Interviewer: A methionine sits on a helix of our target, a DUF6471 domain-containing protein from Alphaproteobacteria, and an 87-residue minibinder is modelled against it.

The target: MKGLLKAELKRRGVTYAQLVEKLDAIGVTETEPNIRNKLARGKFTAVFIVQVMTAIDAREIRIY

The starting binder: SNIIDLDDPNGFMRLLDLLGFEFDPAEDDYADLLYERLVSFVKDPKTRKSEEFRKGFERIIEKAEKGGDKKMAKKFRKAFNKAFGNQ

Structure prediction before any mutation:
Amino acid sequence: MKGLLKAELKRRGVTYAQLVEKLDAIGVTETEPNIRNKLARGKFTAVFIVQVMTAIDAREIRIY
Amino acid sequence: SNIIDLDDPNGFMRLLDLLGFEFDPAEDDYADLLYERLVSFVKDPKTRKSEEFRKGFERIIEKAEKGGDKKMAKKFRKAFNKAFGNQ
Repeated sequence: MKGLLKAELKRRGVTYAQLVEKLDAIGVTETEPNIRNKLARGKFTAVFIVQVMTAIDAREIRIY
Repeated sequence: SNIIDLDDPNGFMRLLDLLGFEFDPAEDDYADLLYERLVSFVKDPKTRKSEEFRKGFERIIEKAEKGGDKKMAKKFRKAFNKAFGNQ
């Protein structure tokens, strides 16, 4: 499901720049190019998955 | 469209499986959020009785071991053994 996180960010109106800010707010350093590469590849560390879900306060995710 | 409830322990495991996760020792020094989620889930006796969740937890440990993240694998294994090891 390469597009699952990307679609969820779009549904929530969160840009990659905003995601960088939200990750920084929880103490996680990322760059917009690195986020773009990870989301395009669709292959994630378990840490990154949990970091993103925490940063955007996701309690649920939709599957398309 | 289907919705996955991330507060449901099996829903959380299903999300990780759908996304295709892996461990990277260079990034995983900060894996405490995943650890805290798993520990929180197994506080519920119903979760400790779930064979599906137990197998998912084992897969996470195996991926950490195969990914070379020995520190996190040991930490997960200790929590796993506490929750499931004397069944």

How should we read the results?

Designer: Every structure and binding effect here is computed, not measured. Each step makes one substitution in the template, the best design so far.

Interviewer: Binder Phe12, in the first helix, rests on target Val50 and that methionine, Met53. Is the interaction likely to be reinforced by Phe12 to Arg?

Designer: No, likely undermined, and no reliable pose emerges. A charged side chain probably suits this nonpolar patch poorly.

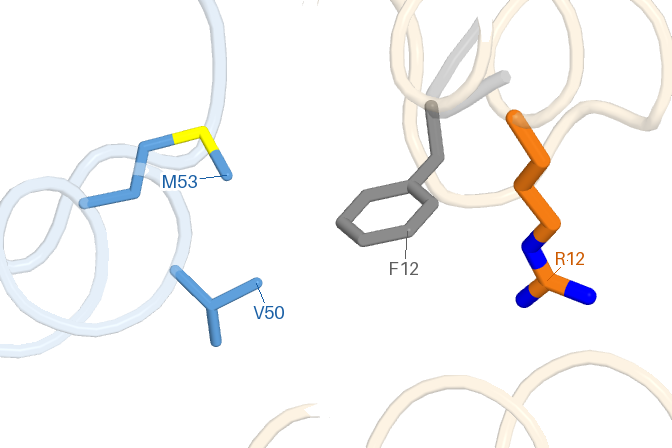
Phe12 to Arg, overlaid on the earlier pose by Val50 and Met53, with the old side chain gray, the new one orange and target residues blue. The close-ups each come from a single predicted structure, whose polar contacts are dashed; the text follows the consensus of the predictions, so the two can differ.

Interviewer: Ile4, in the binder's first strand, shares a backbone hydrogen bond with target Ile61 and leans on Ile63. Does Ile4 to Ser disrupt the association?

Designer: Yes, disruption is predicted, with the binder's placement uncertain. Serine offers little hydrophobic surface and favors strands less, which may loosen the pairing.

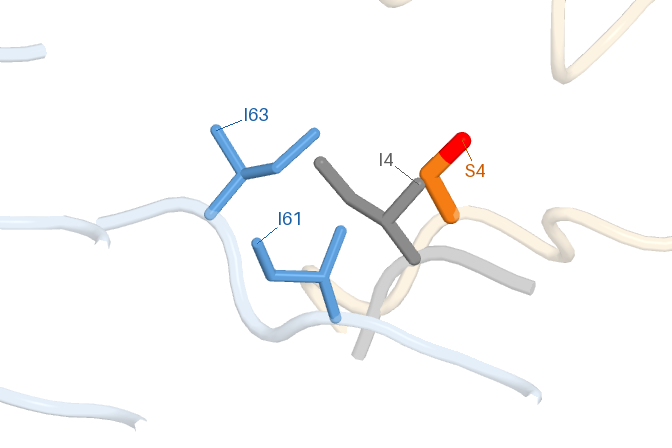
Ile4 to Ser, with target Ile61 and Ile63.

Interviewer: The binder's loop residue Asp28 touches target Val47. How would Asp28 to Glu change the interaction?

Designer: It likely wouldn't change it. Glutamate makes no lasting target contact, so that touch seems dispensable. We keep aspartate.

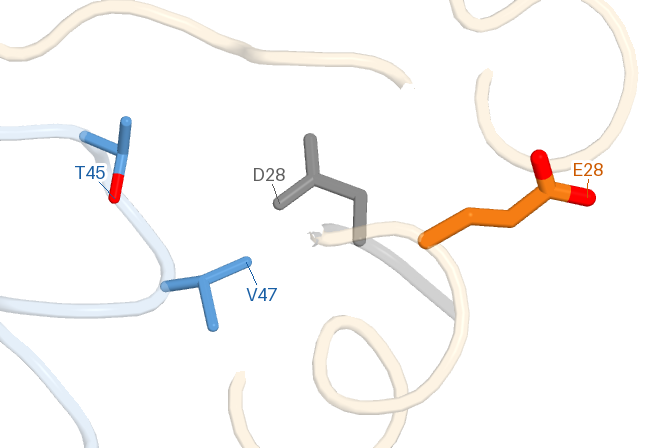
Asp28 to Glu, with target Thr45 and Val47.

Interviewer: Leu33, in the binder's second helix, lies against target Gln51 and Thr54. What is the expected affinity change for Leu33 to Trp?

Designer: A decrease, with no dependable pose. The indole may be too bulky to fit between the helices.

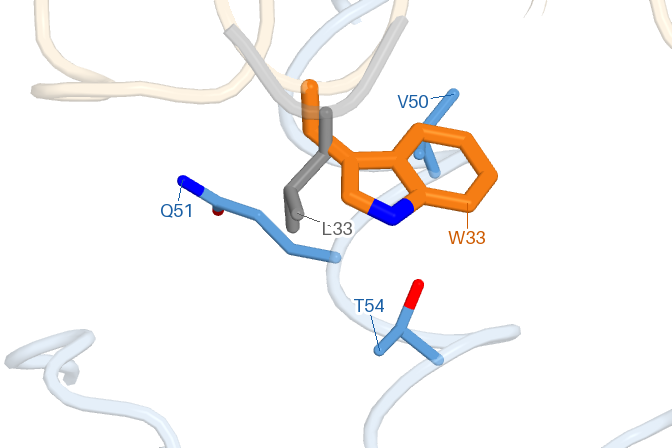
Leu33 to Trp, overlaid on the earlier pose by target Val50, Gln51 and Thr54.

Interviewer: Characterise the binding outcome of Leu33 to Ser, at that same contact.

Designer: Essentially unchanged binding is predicted. Serine only grazes target Val47, Val50 and Gln51, so this position apparently tolerates losing bulk better than gaining it. Leucine stays.

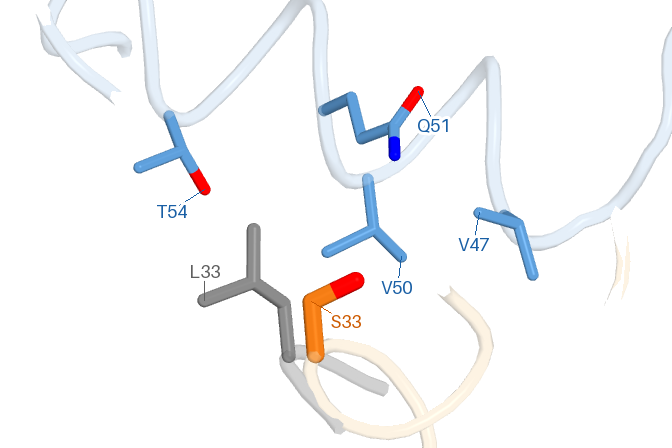
Leu33 to Ser, with target Val47, Val50, Gln51 and Thr54.

Interviewer: Val42, also in that helix, has no stable target contact. Is the interaction likely to be reinforced by Val42 to Thr?

Designer: Yes, likely reinforced, and this becomes the template. Threonine makes no steady contact either. Elsewhere, binder Ser1 meets target Tyr64 and binder Tyr30 meets Val28 and Gln51, while Leu33 leaves Thr54. Any benefit appears indirect.

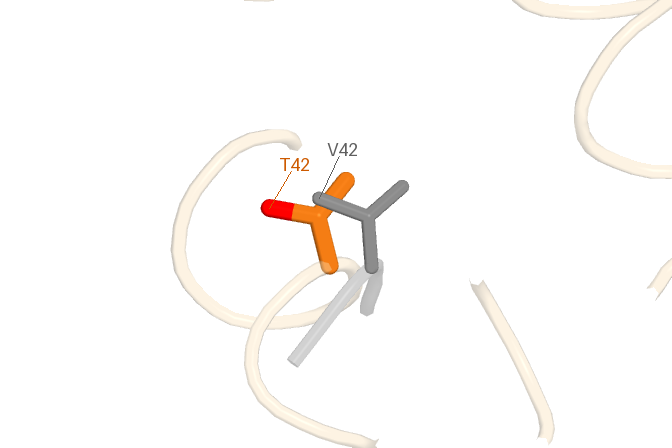
Val42 to Thr, with no target residue near enough to draw.

Interviewer: So Tyr30, in a binder loop, now touches target Val28 and Gln51. Does Tyr30 to Phe disrupt the association?

Designer: Yes, severely in the prediction, which settles on no trustworthy pose. Only a hydroxyl is removed, so a wholly nonpolar ring may be ill suited beside Gln51.

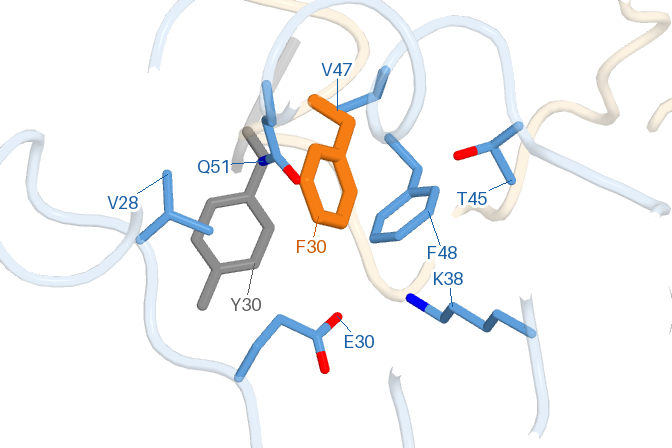
Tyr30 to Phe, overlaid on the earlier pose near target Val28, Glu30, Val47 and Gln51.

Interviewer: How would Tyr30 to Lys, replacing that same ring, change the interaction?

Designer: It would strengthen it, by the model's account, and we carry it forward. Lysine keeps the Gln51 contact without Val28. Binder Glu22 gains target Thr45, while Ser1 loses Tyr64. Tyrosine and lysine both have polar tips, which may matter more here than a ring.

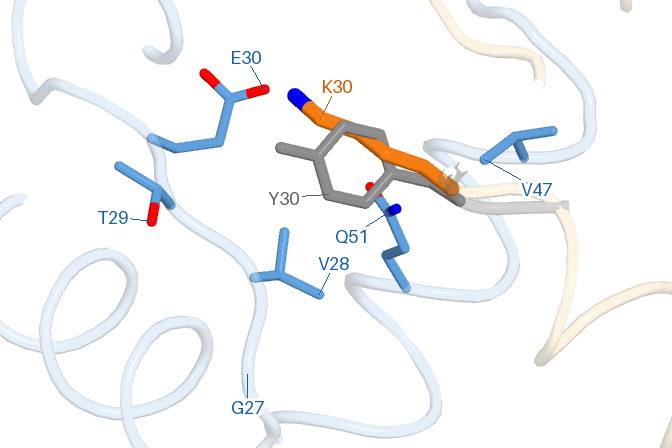
Tyr30 to Lys, with target Val28, Glu30, Val47 and Gln51.

Interviewer: Gly67, in the binder's fourth helix, has no regular contact with the target. What is the expected affinity change for Gly67 to Ala?

Designer: A decrease, so glycine remains. Alanine makes no steady contact either. Binder Ser1 regains Tyr64, but Leu19 loses target Phe44, perhaps through a shift in packing.

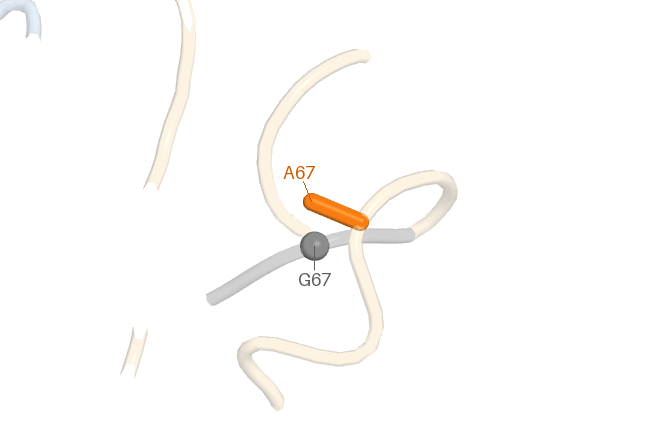
Gly67 to Ala, with no target residue within drawing range.

Interviewer: The binder's loop residue Glu27 starts out salt-bridged to target Lys38, but now only brushes it and Thr45. Characterise the binding outcome of Glu27 to Arg.

Designer: Impaired binding is predicted, although Ser1 again reaches Tyr64. Arginine puts a positive charge near Lys38, and repulsion is the likely cost.

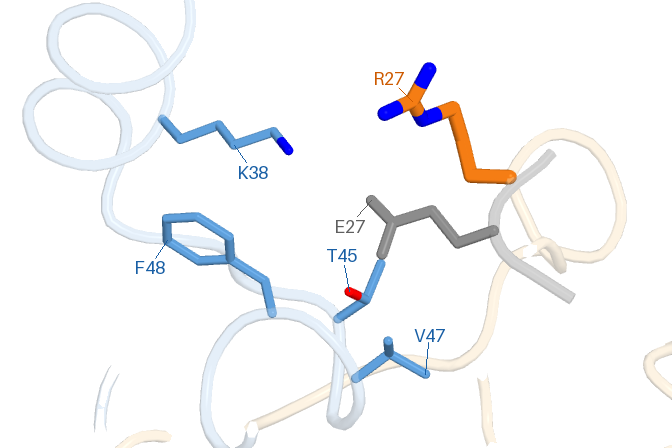
Glu27 to Arg, with target Lys38, Thr45, Val47 and Phe48.

Interviewer: Asp69, in another binder loop, has no persistent target contact. Is the interaction likely to be reinforced by Asp69 to Ala?

Designer: Yes, likely reinforced, giving a new template. Alanine has none either, but binder Glu27 and Met72 both settle against target Val47. Removing the charge may let nearby parts of the binder sit differently.

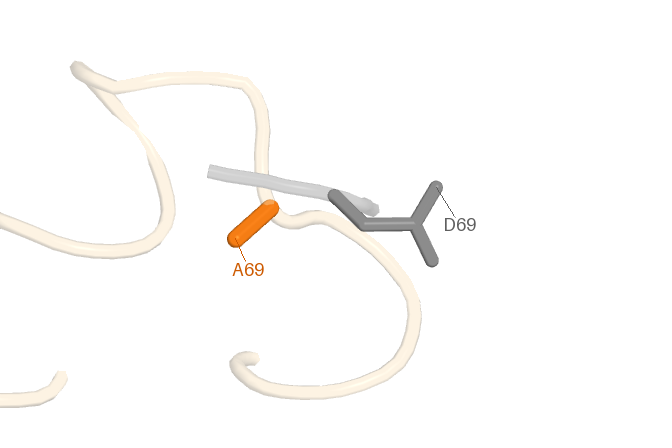
Asp69 to Ala, with no target residue close enough to show.

Interviewer: Leu19, in the binder's first helix, nestles against target Leu4, Phe44 and Ile49. Does Leu19 to Pro disrupt the association?

Designer: Yes, heavy disruption is predicted. Proline just skims target Met1. Neighboring contacts reshuffle: binder Leu15 loses Met53, Leu16 trades Ile49 for Ala46, and Phe21 trades Ala46 for Phe44. Proline lacks the amide hydrogen a helix needs, so it probably distorts the helix as well as removing a hydrophobic anchor.

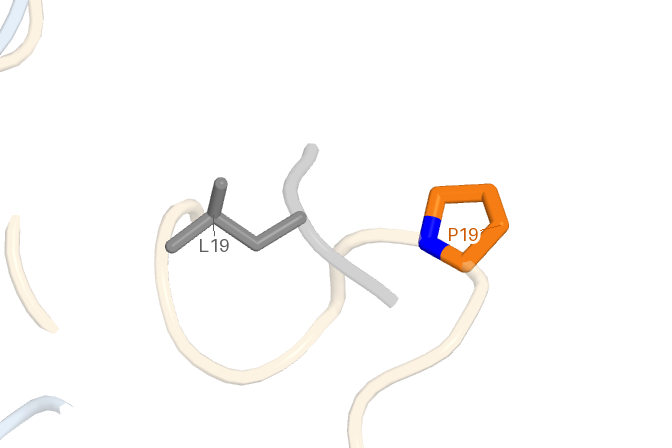
Leu19 to Pro, with the old binder overlaid on the new pose and no target residue near enough to draw.

Interviewer: Binder Gly67 still has no steady target contact. With Ala69 present, how would Gly67 to Ala change the interaction?

Designer: It would strengthen it in this prediction, and it joins the template. Alanine again makes no lasting contact, and binder Glu22 loses Thr45, so contacts don't explain the gain. Alanine generally stabilizes helices relative to glycine, but the opposite result with Asp69 suggests that context decides.

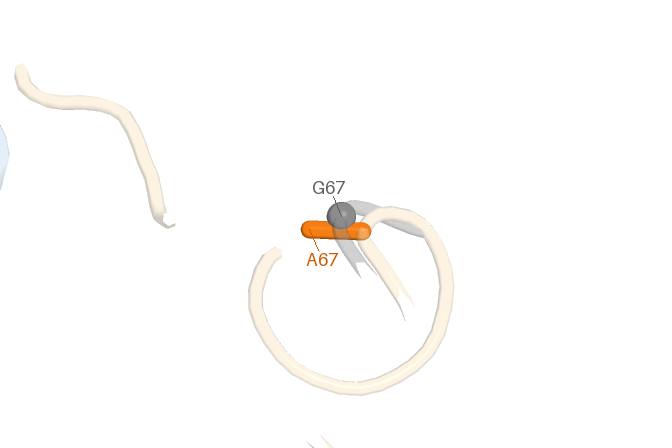
Gly67 to Ala in the Ala69 background, with no target residue within drawing range.

Interviewer: Binder Glu27 now hydrogen-bonds to target Thr45 and lies against it and Val47. What is the expected affinity change for Glu27 to Lys?

Designer: A large decrease. Lysine gives up those contacts and sits near target Lys38, while binder Leu34 loses Ala46. As with arginine, like charges probably repel.

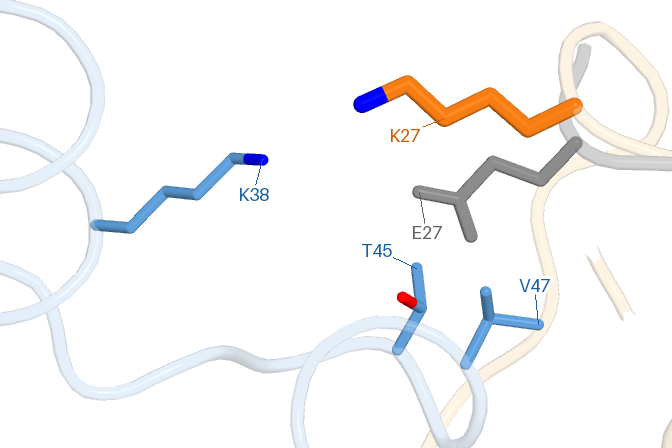
Glu27 to Lys, with target Lys38, Thr45 and Val47.

Interviewer: Characterise the binding outcome of Glu27 to Asp, against the same Thr45 and Val47.

Designer: Impaired binding is predicted. Aspartate touches both but lacks the hydrogen bond. Being one carbon shorter, it may not reach properly, so charge alone seems insufficient.

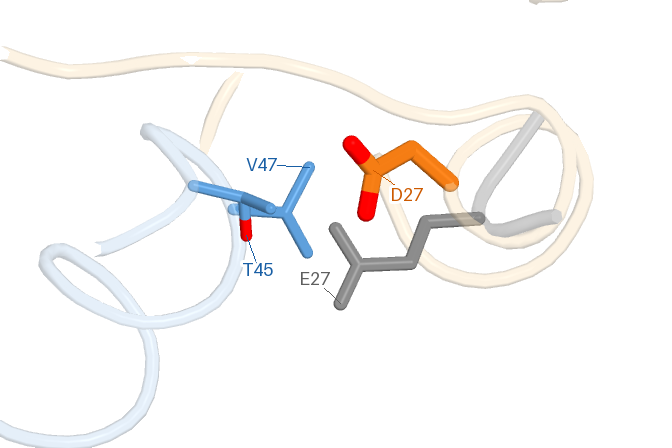
Glu27 to Asp, with target Thr45 and Val47.

Interviewer: The binder's loop residue Leu6 fits among target Met53, Ala58, Arg59, Glu60 and Ile61, with a backbone hydrogen bond to Arg59. Is the interaction likely to be reinforced by Leu6 to Asp?

Designer: No, likely undermined, and badly. Aspartate keeps Met53 and Arg59, backbone bond included, and hydrogen-bonds to the Glu60 backbone. But it loses Ala58 and Ile61, and binder Leu19 loses Phe44. The new bond probably cannot repay putting a charge in a greasy pocket.

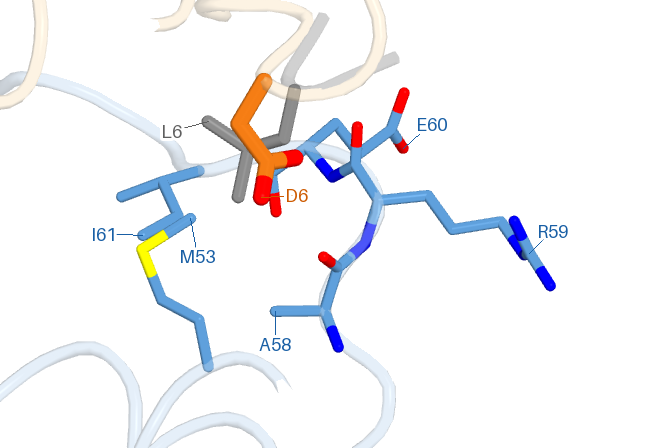
Leu6 to Asp, with target Met53, Ala58, Arg59, Glu60 and Ile61.

Interviewer: Ser1, at the binder's tip, is back against target Tyr64. Does Ser1 to Lys disrupt the association?

Designer: Yes, the modelled association is weakened. Lysine finds no steady partner. A small residue may sit better here, though the Tyr64 contact comes and goes in other steps without tracking the outcome.

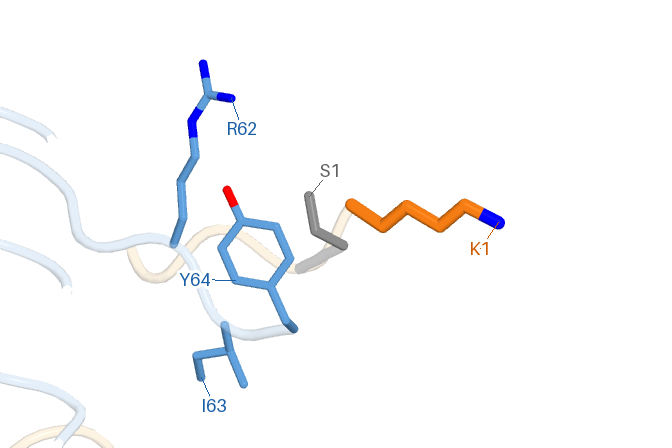
Ser1 to Lys, with target Arg62, Ile63 and Tyr64.

Interviewer: Asp7, in a binder loop, forms a salt bridge with target Arg59. How would Asp7 to Glu change the interaction?

Designer: It likely wouldn't change it, and aspartate stays. Glutamate touches Arg59 without the bridge, and binder Leu18 loses Ile63. That precise ion pair seems inessential, at least while the negative charge remains.

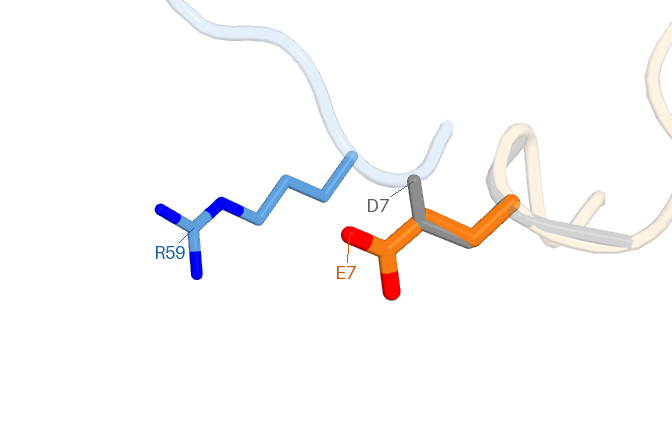
Asp7 to Glu, with target Arg59.

Interviewer: Binder Ile4 still pairs with target Ile61 and rests on Ile63. What is the expected affinity change for Ile4 to Phe?

Designer: A large decrease. Phenylalanine keeps both contacts, but binder Asn2 no longer packs against Ile63, which hardly explains so big a drop. Since serine also fares poorly, the strand may need isoleucine's size and branched shape.

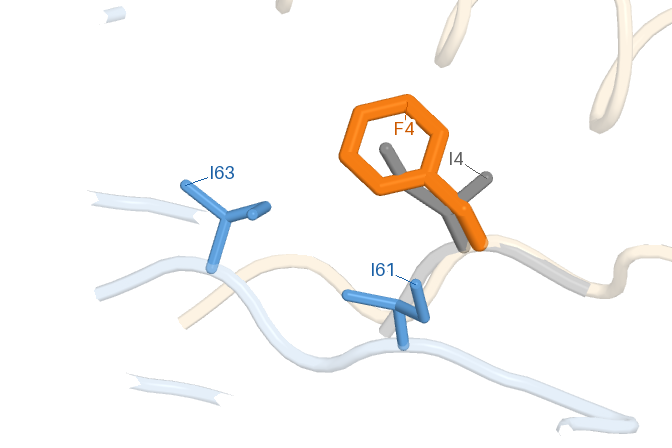
Ile4 to Phe, with target Ile61 and Ile63.

Interviewer: Which design is best overall?

Designer: The template carrying Val42 to Thr, Tyr30 to Lys, Asp69 to Ala and Gly67 to Ala. It is predicted to bind far better than the start, with a confidently modelled interface, although none of those four residues steadily touches the target in the final structure.

Its sequence: SNIIDLDDPNGFMRLLDLLGFEFDPAEDDKADLLYERLVSFTKDPKTRKSEEFRKGFERIIEKAEKAGAKKMAKKFRKAFNKAFGNQ

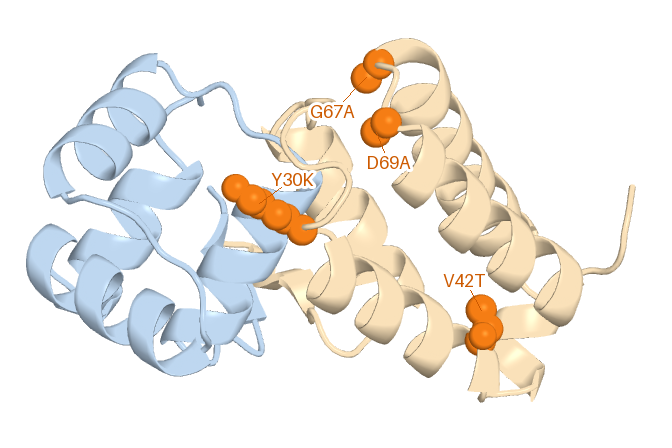
The final complex, with the target pale blue, the binder pale orange and side chains that differ from the start as orange spheres.

Interviewer: What does this target want from a binder?

Designer: The predictions favor a strand that pairs with target Ile61 and Ile63, with isoleucine at binder position 4, followed by Leu6 tucked beside target Met53. They favor hydrophobic helix residues, including binder Phe12 and Leu19, covering target Val50, Ile49, Phe44 and Leu4. Binder Glu22 adds backbone bonds to target Phe44 and Ala46, and position 27 does best with glutamate, long enough to hydrogen-bond to target Thr45.

Among the binder's other positions, 30 prefers a polar tip and 1 prefers serine to lysine, while 7 and 28 accept either acid. Substitutions away from the interface can help, depending on their background. The predictions argue against charge at binder positions 6 and 12, positive charge near target Lys38, proline at 19, and large rings at 4 and 33.